The target was a deazaflavin-dependent oxidoreductase of the nitroreductase family, from Actinomycetota: MPMPKWWGHVNKRVFNPLTMALGKSPVLIHVGRVSGATYRTPLDAHPVDGGYLFILVYGSGSDWVRNVLAAGGARLRVDGREVELAAPRLLGEAEAFRALSEEVTRPPRLLRITEFLRMDLVTA

The starting design was a 63-residue minibinder: SSEMTEEEKRQFLLDAYPIAQMARRYLRSGGDGGNPEIARFAAEFLERFEAFVAELEEEEEEQ

Folding the sequences together gives this model.
């Protein structure tokens, strides 16, 4: 199957309308496990009972995941507010999809995503 | 020469899937009071992305 021609037009990232919509995506605010610096990572976050669940497209070896695990949490900017998250833990596909709402579309099978992260809201 | 390798397919999905998730989130927010051109682009992107993924996964199953 050849590379789709429409994809080439989307790859113009600077003025891509979807990158302009990033302001509506959640942003994870996490602390570098080595640097101690604060990083902001735009990502998708799925509400679950008492917290949020994250589909790990790049796996648990990614820097933001390692930072969250080392710190025991992070903050999440979502729907115009910041929430504090704690108790990060990795889940497999079956457990993740039992917690996710039925409307959440499974990732493409060819990505072979096997790792998910759950965190709990820190309520006041 | 025109066919994608398995690595090219995977790289396409790694690049495109996060964009699809952003588009889906934008449309689920209702795009209310938002930019209708962004909403139209998001819907078109998702339609093409999902159709292409379906073809890729059908092709892999026929192997």
């Amino acid at each position: 199957m050849p590379m789709p021609k429409w994809w080439g037009h989307v790859n113009k990232r600077v003025f891509n309308p979807l990158t302009m919509a990033l302001g509506k995506s959640p942003v994870l605010i996490h602390v570098g496990r080595v640097s101690g610096a604060t990083y902001r990572t735009p990502l998708d976050a799925h509400p679950v009972d008492g917290g949020y669940l994250f589909i790990l497209v790049y796996g648990s070896g990614s820097d933001w995941v390692r930072n969250v695990l080392a710190a025991g949490g992070a903050r999440l900017r979502v729907d115009g507010r910041e929430v504090e998250l704690a108790a990060p833990r990795l889940l497999g596909e079956a457990e993740a999809f039992r917690a996710l709402s039925e409307e959440v579309t499974r990732p493409p099978r060819l990505l072979r995503i096997t790792e998910f992260l759950r965190m709990d809201l820190v309520t006041a | 020469s025109s066919e994608m390798t398995e690595e090219e397919k995977r790289q396409f999905l790694l690049d495109a899937y996060p964009i699809a998730q952003m588009a889906r989130r934008y449309l689920r927010s209702g795009g209310d009071g938002g930019n209708p051109e962004i909403a139209r682009f998001a819907a078109e992107f998702l339609e093409r992305f999902e159709a292409f993924v379906a073809e890729l996964e059908e092709e892999e199953e026929e192997q």

The binder laid two helices across a largely hydrophobic site. On the target, this took in the N-terminal stretch with W6 and W7, the region from L18 to P26, strand residues around D44, and the segment from P107 to L111. All structures and binding changes here are a model's predictions, and none was observed experimentally.

With E7->D, M22->R, R24->Q and A54->E, the binder likely ranked above the starting design. On the first helix, Q24 settled against target E103 and V104, where arginine had only grazed T105, and R22 kept methionine's contact with target L22. Binder Y17 also gained a hydrogen bond to the target's T105 backbone, while D7 and E54 made no lasting contact. A closer fit around that loop may have helped, and all four swaps were carried forward.

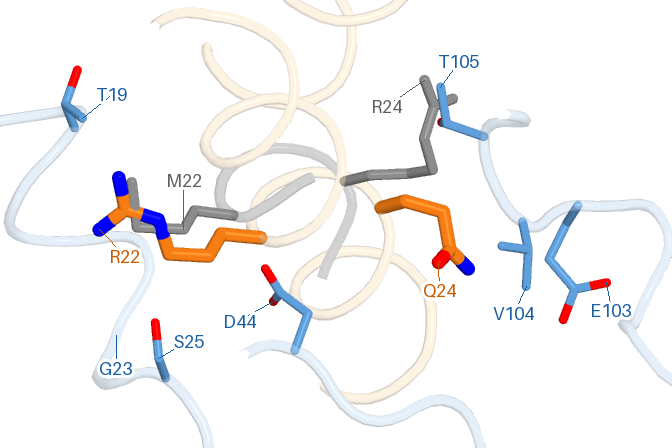
M22->R and R24->Q near target T19, G23, E103 and V104, with old side chains gray, new ones orange and target residues blue. Each close-up shows one of several predicted models, with close polar atoms joined by dashes; the description keeps to bonds found in a majority of the models.

Checked in silico, R22->T, I38->W, F41->W and E61->D looked like a wash. On the second helix, W38 lay on target P17 and M20 instead of A21 and L22, while W41 kept target V10 and L18. D61 preserved the salt bridge to target R109. The large rings seemed to trade one hydrophobic contact for another.

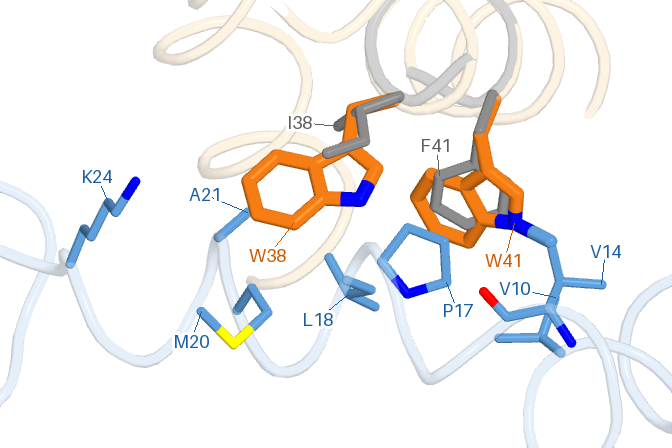
F41->W and I38->W beside target V10, V14, P17, L18 and M20.

A mutant carrying F12->L, L13->H and R28->K was predicted to grip the target far worse, and could not be placed reliably. Binder F12 had covered target M3, P4, W6 and W7, and L13 had sat against P108, L110 and L111. Shrinking one hydrophobic side chain and making its neighbor polar plausibly weakened both patches.

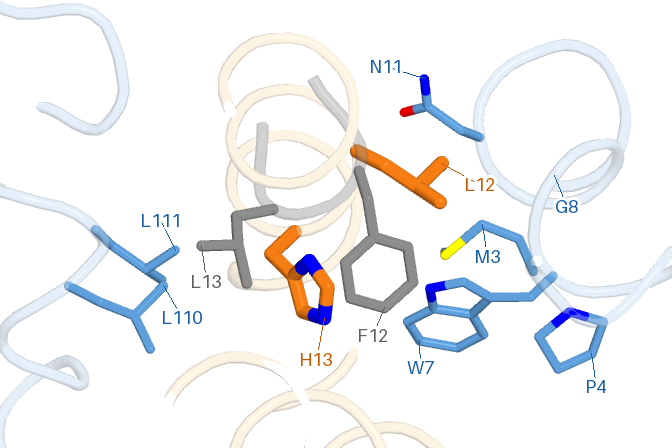
F12->L and L13->H near target M3, P4, W7, L110 and L111.

With R10->I, Y17->W, R22->L and F41->I, predicted binding was level with the best design so far. I10 rested on target L110, and W17 still covered target R106 to P108, though without tyrosine's hydrogen bond. I41 gave up phenylalanine's broad contact and touched only target V14, so gains and losses may have cancelled.

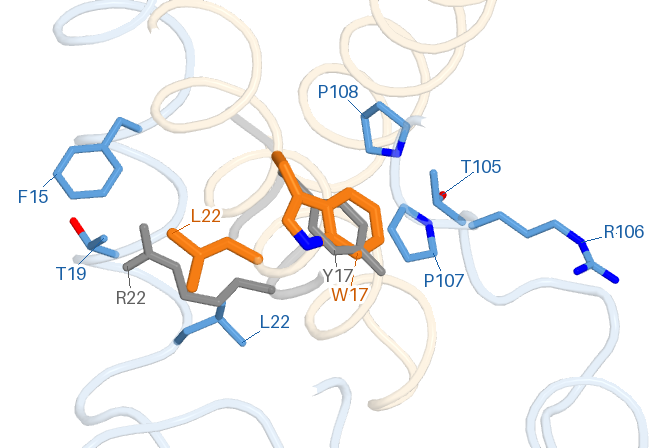
Y17->W and R22->L with target F15, L22 and T105 to P108.

Modelling S2->D, E3->I, Q24->E and E59->V suggested a large downgrade. I3 lost glutamate's hydrogen bond to the target's M1 backbone, and binder M4 lost its own. E24 bonded to target T105 but left E103 and V104, perhaps repelled by the acidic E103. Either loss could have mattered.

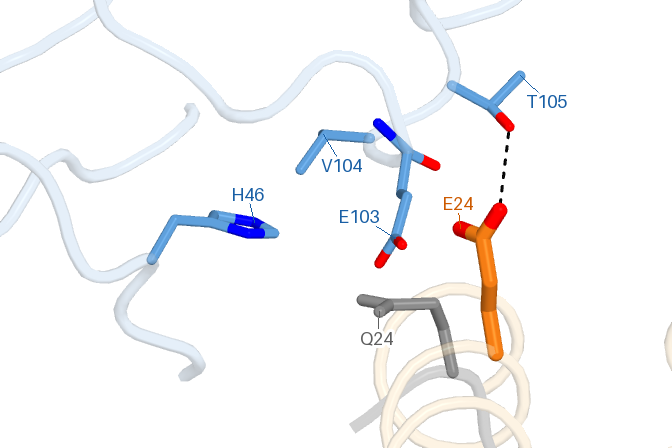
Q24->E among target H46, E103, V104 and T105.

The expected grip was far weaker with K9->P, L46->I, E55->D and E57->D. The shorter D57 lost the salt bridge and backbone hydrogen bond to target R109, and the binder's hydrogen bonds to target M1 went too. Proline lacks a backbone NH, so P9 may also have disturbed the first helix.

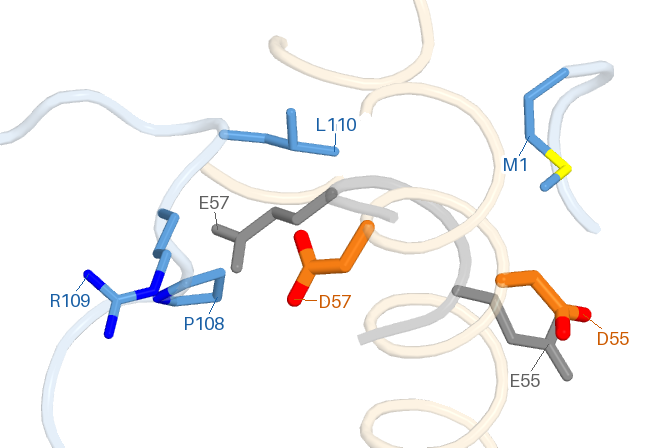
E57->D and E55->D beside target M1, P108, R109 and L110.

With L14->M, Y17->D, F45->H and E57->M, the binder likely ranked far below the best design so far, and no dependable complex emerged. Binder Y17 had lain across target I55 and T105 to P108, and F45 against W6, W7 and V10. A small acid and a polar ring would suit those surfaces poorly, and methionine could not pair with target R109.

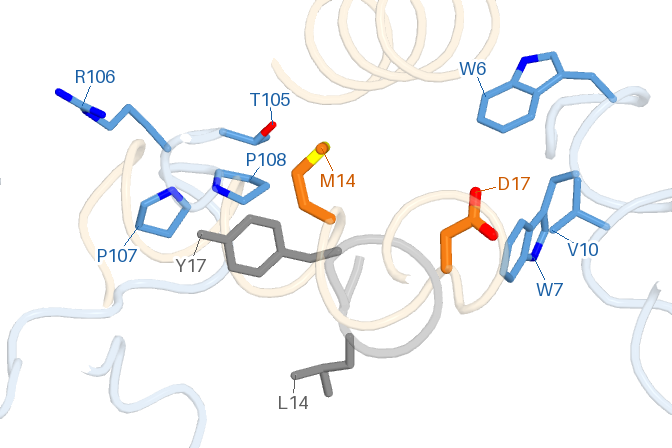
Y17->D and L14->M laid onto the earlier pose, with target W6, W7, V10 and T105 to P108.

In silico, E3->Q, F12->V, R25->F and E57->Q amounted to a downgrade. Q3 kept its hold on target M1, but V12 no longer reached target P4 or W6. F25 found target V78 at the price of the salt bridge to D44, and Q57 only brushed R109. Losing an aromatic contact and two charge pairs probably outweighed the new packing.

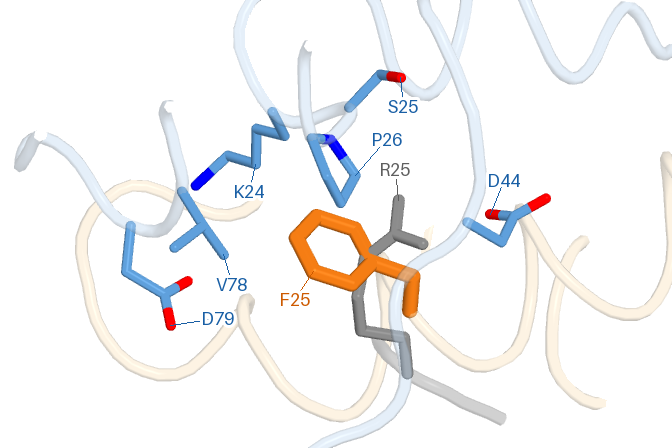
R25->F near target K24, P26, D44 and V78.

The mutant with E3->G, F49->G and F52->Q was computed to hold on far less well, with no trustworthy placement. On the second helix, F49 had touched target T105 and P108, and F52 had met M1, P4 and W6. Removing both rings while putting a flexible glycine in mid-helix may have loosened the binder itself.

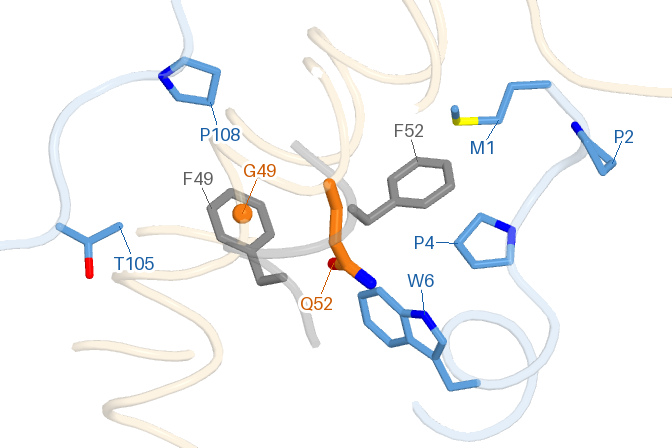
F52->Q and F49->G laid onto the earlier pose, with target M1, P4, W6, T105 and P108.

With L13->V, L14->I, R48->H and F49->H, predicted binding fell far below the best design so far, again without a reliable pose. Both leucines had rested on target L111, and binder R48 on target W6. Valine and isoleucine branch near the backbone, which suits a helix less well and might have spoiled the fit.

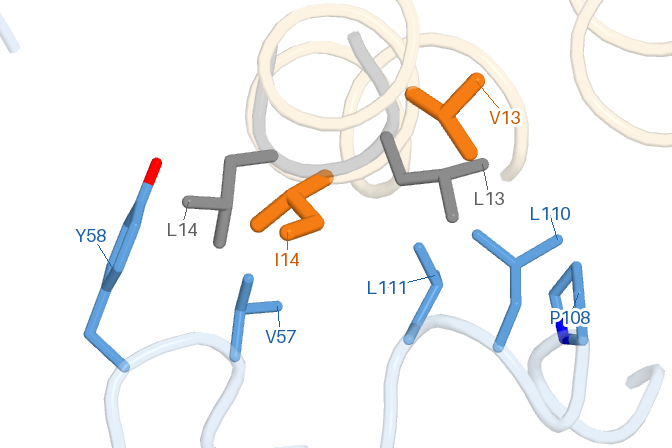
L13->V and L14->I near target V57, Y58, P108, L110 and L111.

The calculation for E37->M, F49->H and F52->A came out about even. The binder shifted, bringing H49 onto target W7 and A52 onto W6 and W7, while M37 lost touch with target L18 and the hydrogen bonds to target M1 disappeared. Neither phenylalanine was indispensable, apparently because another pose was available.

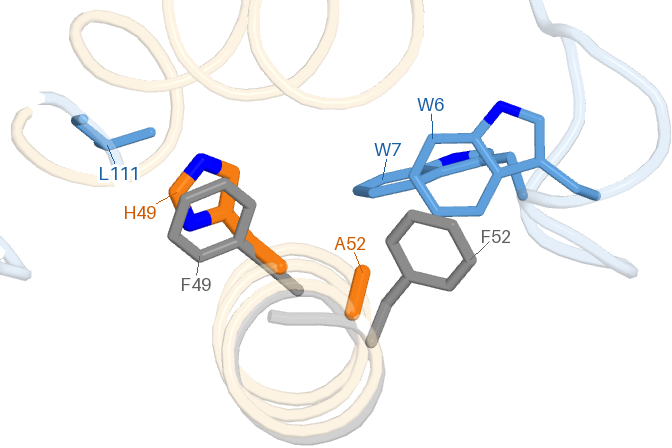
F52->A and F49->H with the old binder laid onto the new pose, near target W6, W7 and L111.

With R10->I, Y17->F and I38->V, the binder was predicted to grip better. I10 packed against target L110 and L111, which arginine had scarcely reached. F17 gave up the hydrogen bond and target L111, but kept I55 and T105 to P108 and added V57. V38 stayed on target A21 and L22. A better hydrophobic match was a reasonable explanation, though no swap was tested alone. All three were kept in the new best design so far.

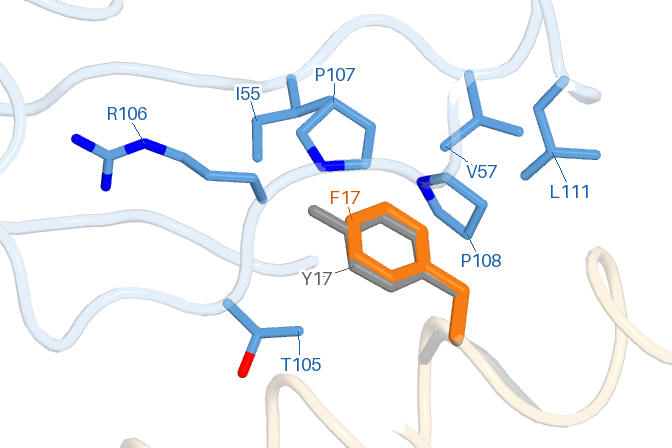
Y17->F among target I55, V57, T105 to P108 and L111.

With I19->V, F41->R, F52->L and E60->D, the binder likely ranked below the best design so far. The pose moved, and V19 left target W7 for F15 and L18. R41 barely reached target P17 and L18, L52 made no lasting contact, and D60 drew back from target L110. These losses may have added up.

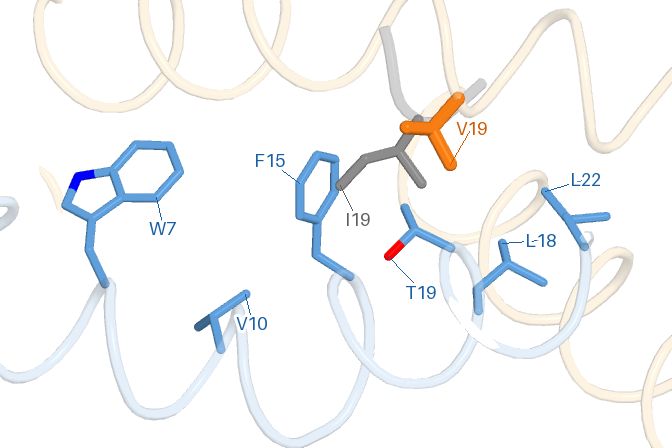
I19->V beside target W7, V10, F15, L18 and T19.

Checked computationally, E3->G, E8->Q, A20->L and F41->L looked like a large downgrade. G3 lost the hydrogen bond to target M1, and L41 touched only target P17. Binder F17 also slipped off target T105 and R106, possibly displaced by the bulkier L20. Since isoleucine had been tolerated at 41, losing that ring seemed an insufficient explanation.

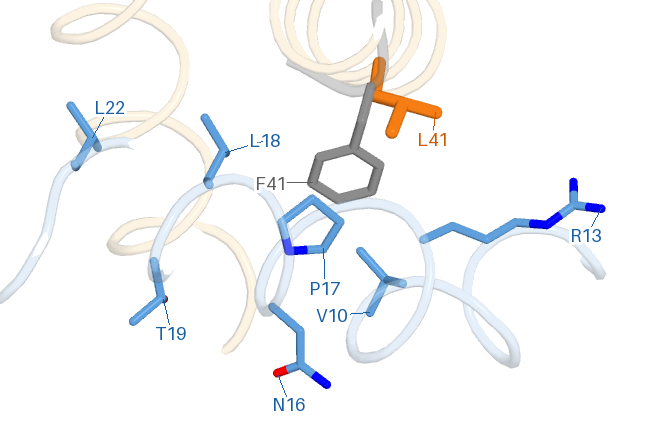
F41->L near target V10, P17, L18, T19 and L22.

The modelled grip was far poorer with F12->Q, R22->N and V53->M. Q12 kept only target P4, abandoning M3 and both tryptophans. N22 lost the hydrogen bonds that arginine had by now formed with the target's T19 and G23 backbone, while M53 stayed on target P108. Position 22 had accepted other residues, so I suspected the missing ring at 12.

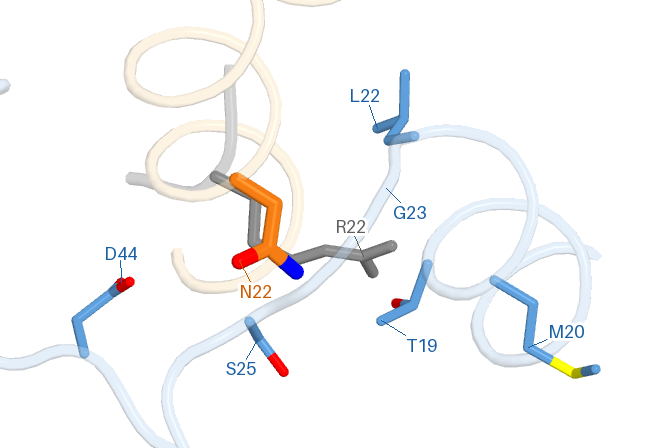
R22->N with target T19, L22 and G23.

With F17->L, V38->H and E60->D, the binder probably fell far behind the best design so far. L17 held target P107 and P108 but no longer reached I55, V57, T105 or R106. H38 lost target L22, and binder Q21 lost its hydrogen bonds to target D44 and H46. Leucine appeared too small for a space that aromatic rings had filled.

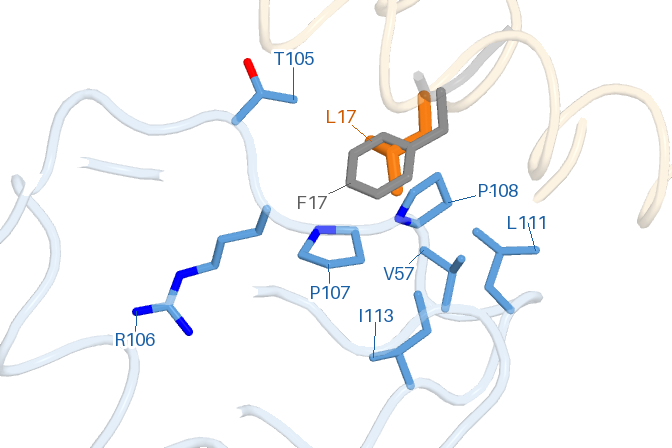
F17->L among target V57, T105 to P108 and L111.

In the model, Q11->A, I19->V and L46->Y looked like a step down. Y46 gained a hydrogen bond to target T105, but V19 lost target W7, and binder F12 and Q21 lost target M3 and H46, respectively. Position 11 made no steady contact either way. The new bond apparently did not repay the lost packing.

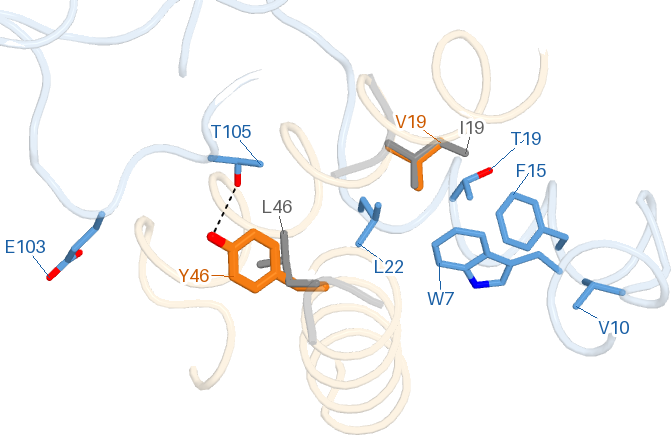
I19->V and L46->Y near target W7, T19, E103 and T105.

The mutant with P18->H, Q21->Y and R48->W was expected to grip far worse. Y21 spread onto target I55, V104 and T105 but gave up glutamine's hydrogen bonds to D44 and H46. H18 only grazed the target, and W48 moved from target W6 to M3 and W7. The added bulk may have cost a specific polar fit.

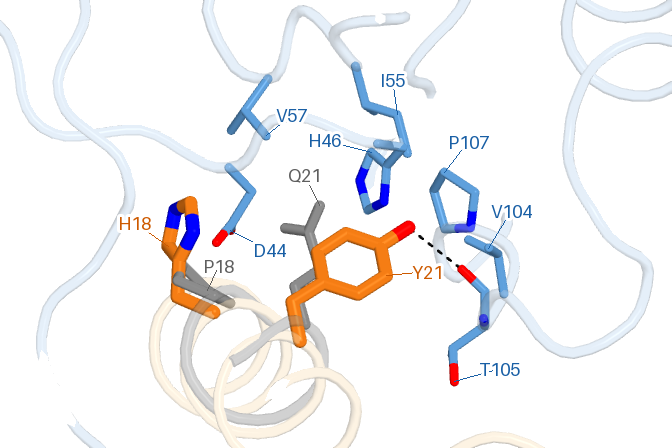
Q21->Y and P18->H beside target D44, H46, I55, V57 and T105.

With D15->N, I19->V, F41->R and E57->D, the binder likely ranked alongside the best design so far. N15 stayed on target W7, but V19 left it, R41 kept only target L18, and D57 lost its polar bonds to target R109 and L110. The contacts did not explain this tolerance, but it cautioned against blaming those last three swaps alone for earlier declines.

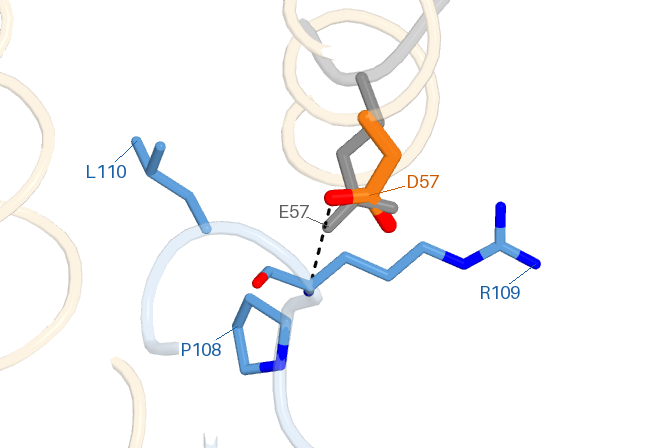
E57->D beside target P108, R109 and L110.

The best design overall, predicted to bind better than the start and modelled with a confident interface, combined E7->D, R10->I, Y17->F, M22->R, R24->Q, I38->V and A54->E: SSEMTEDEKIQFLLDAFPIAQRAQRYLRSGGDGGNPEVARFAAEFLERFEAFVEELEEEEEEQ

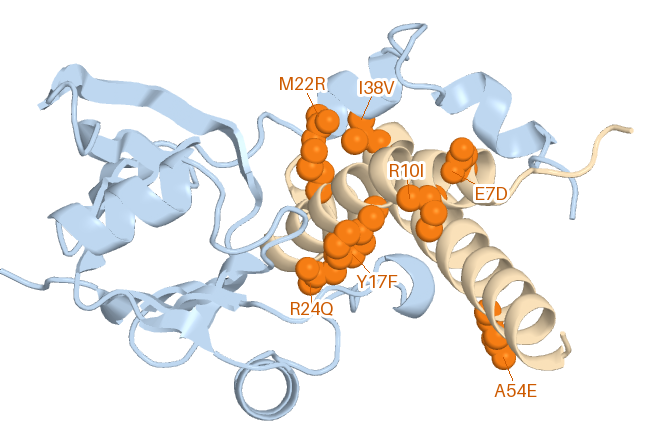
The final complex, with the target pale blue, the binder pale orange and side chains that differ from the start shown as orange spheres.

Taken together, the predictions favored a hydrophobic first helix, with phenylalanine at binder position 12 against target M3 to W7, leucines at 13 and 14 against target L111, and an aromatic ring at 17 over target I55, V57 and P107. Isoleucine at 10 suited target L110 and L111, and F45 on the second helix covered the target's tryptophans. Around this core, the favored design paired Q21 with target D44 and H46, R25 with target D44, Q24 with target E103 and V104, and E3 and M4 with target M1. Binder E57 paired with target R109, although that bridge was dispensable in one mutant, and positions 22, 38, 41, 49 and 52 accepted some substitutions.

Because the swaps came in groups, these preferences remained inferences. The predictions argued most consistently against smaller or polar side chains at 12, 13 and 17, and gave no support to glycine or proline swaps within the helices, or to adding bulk at the expense of established polar contacts.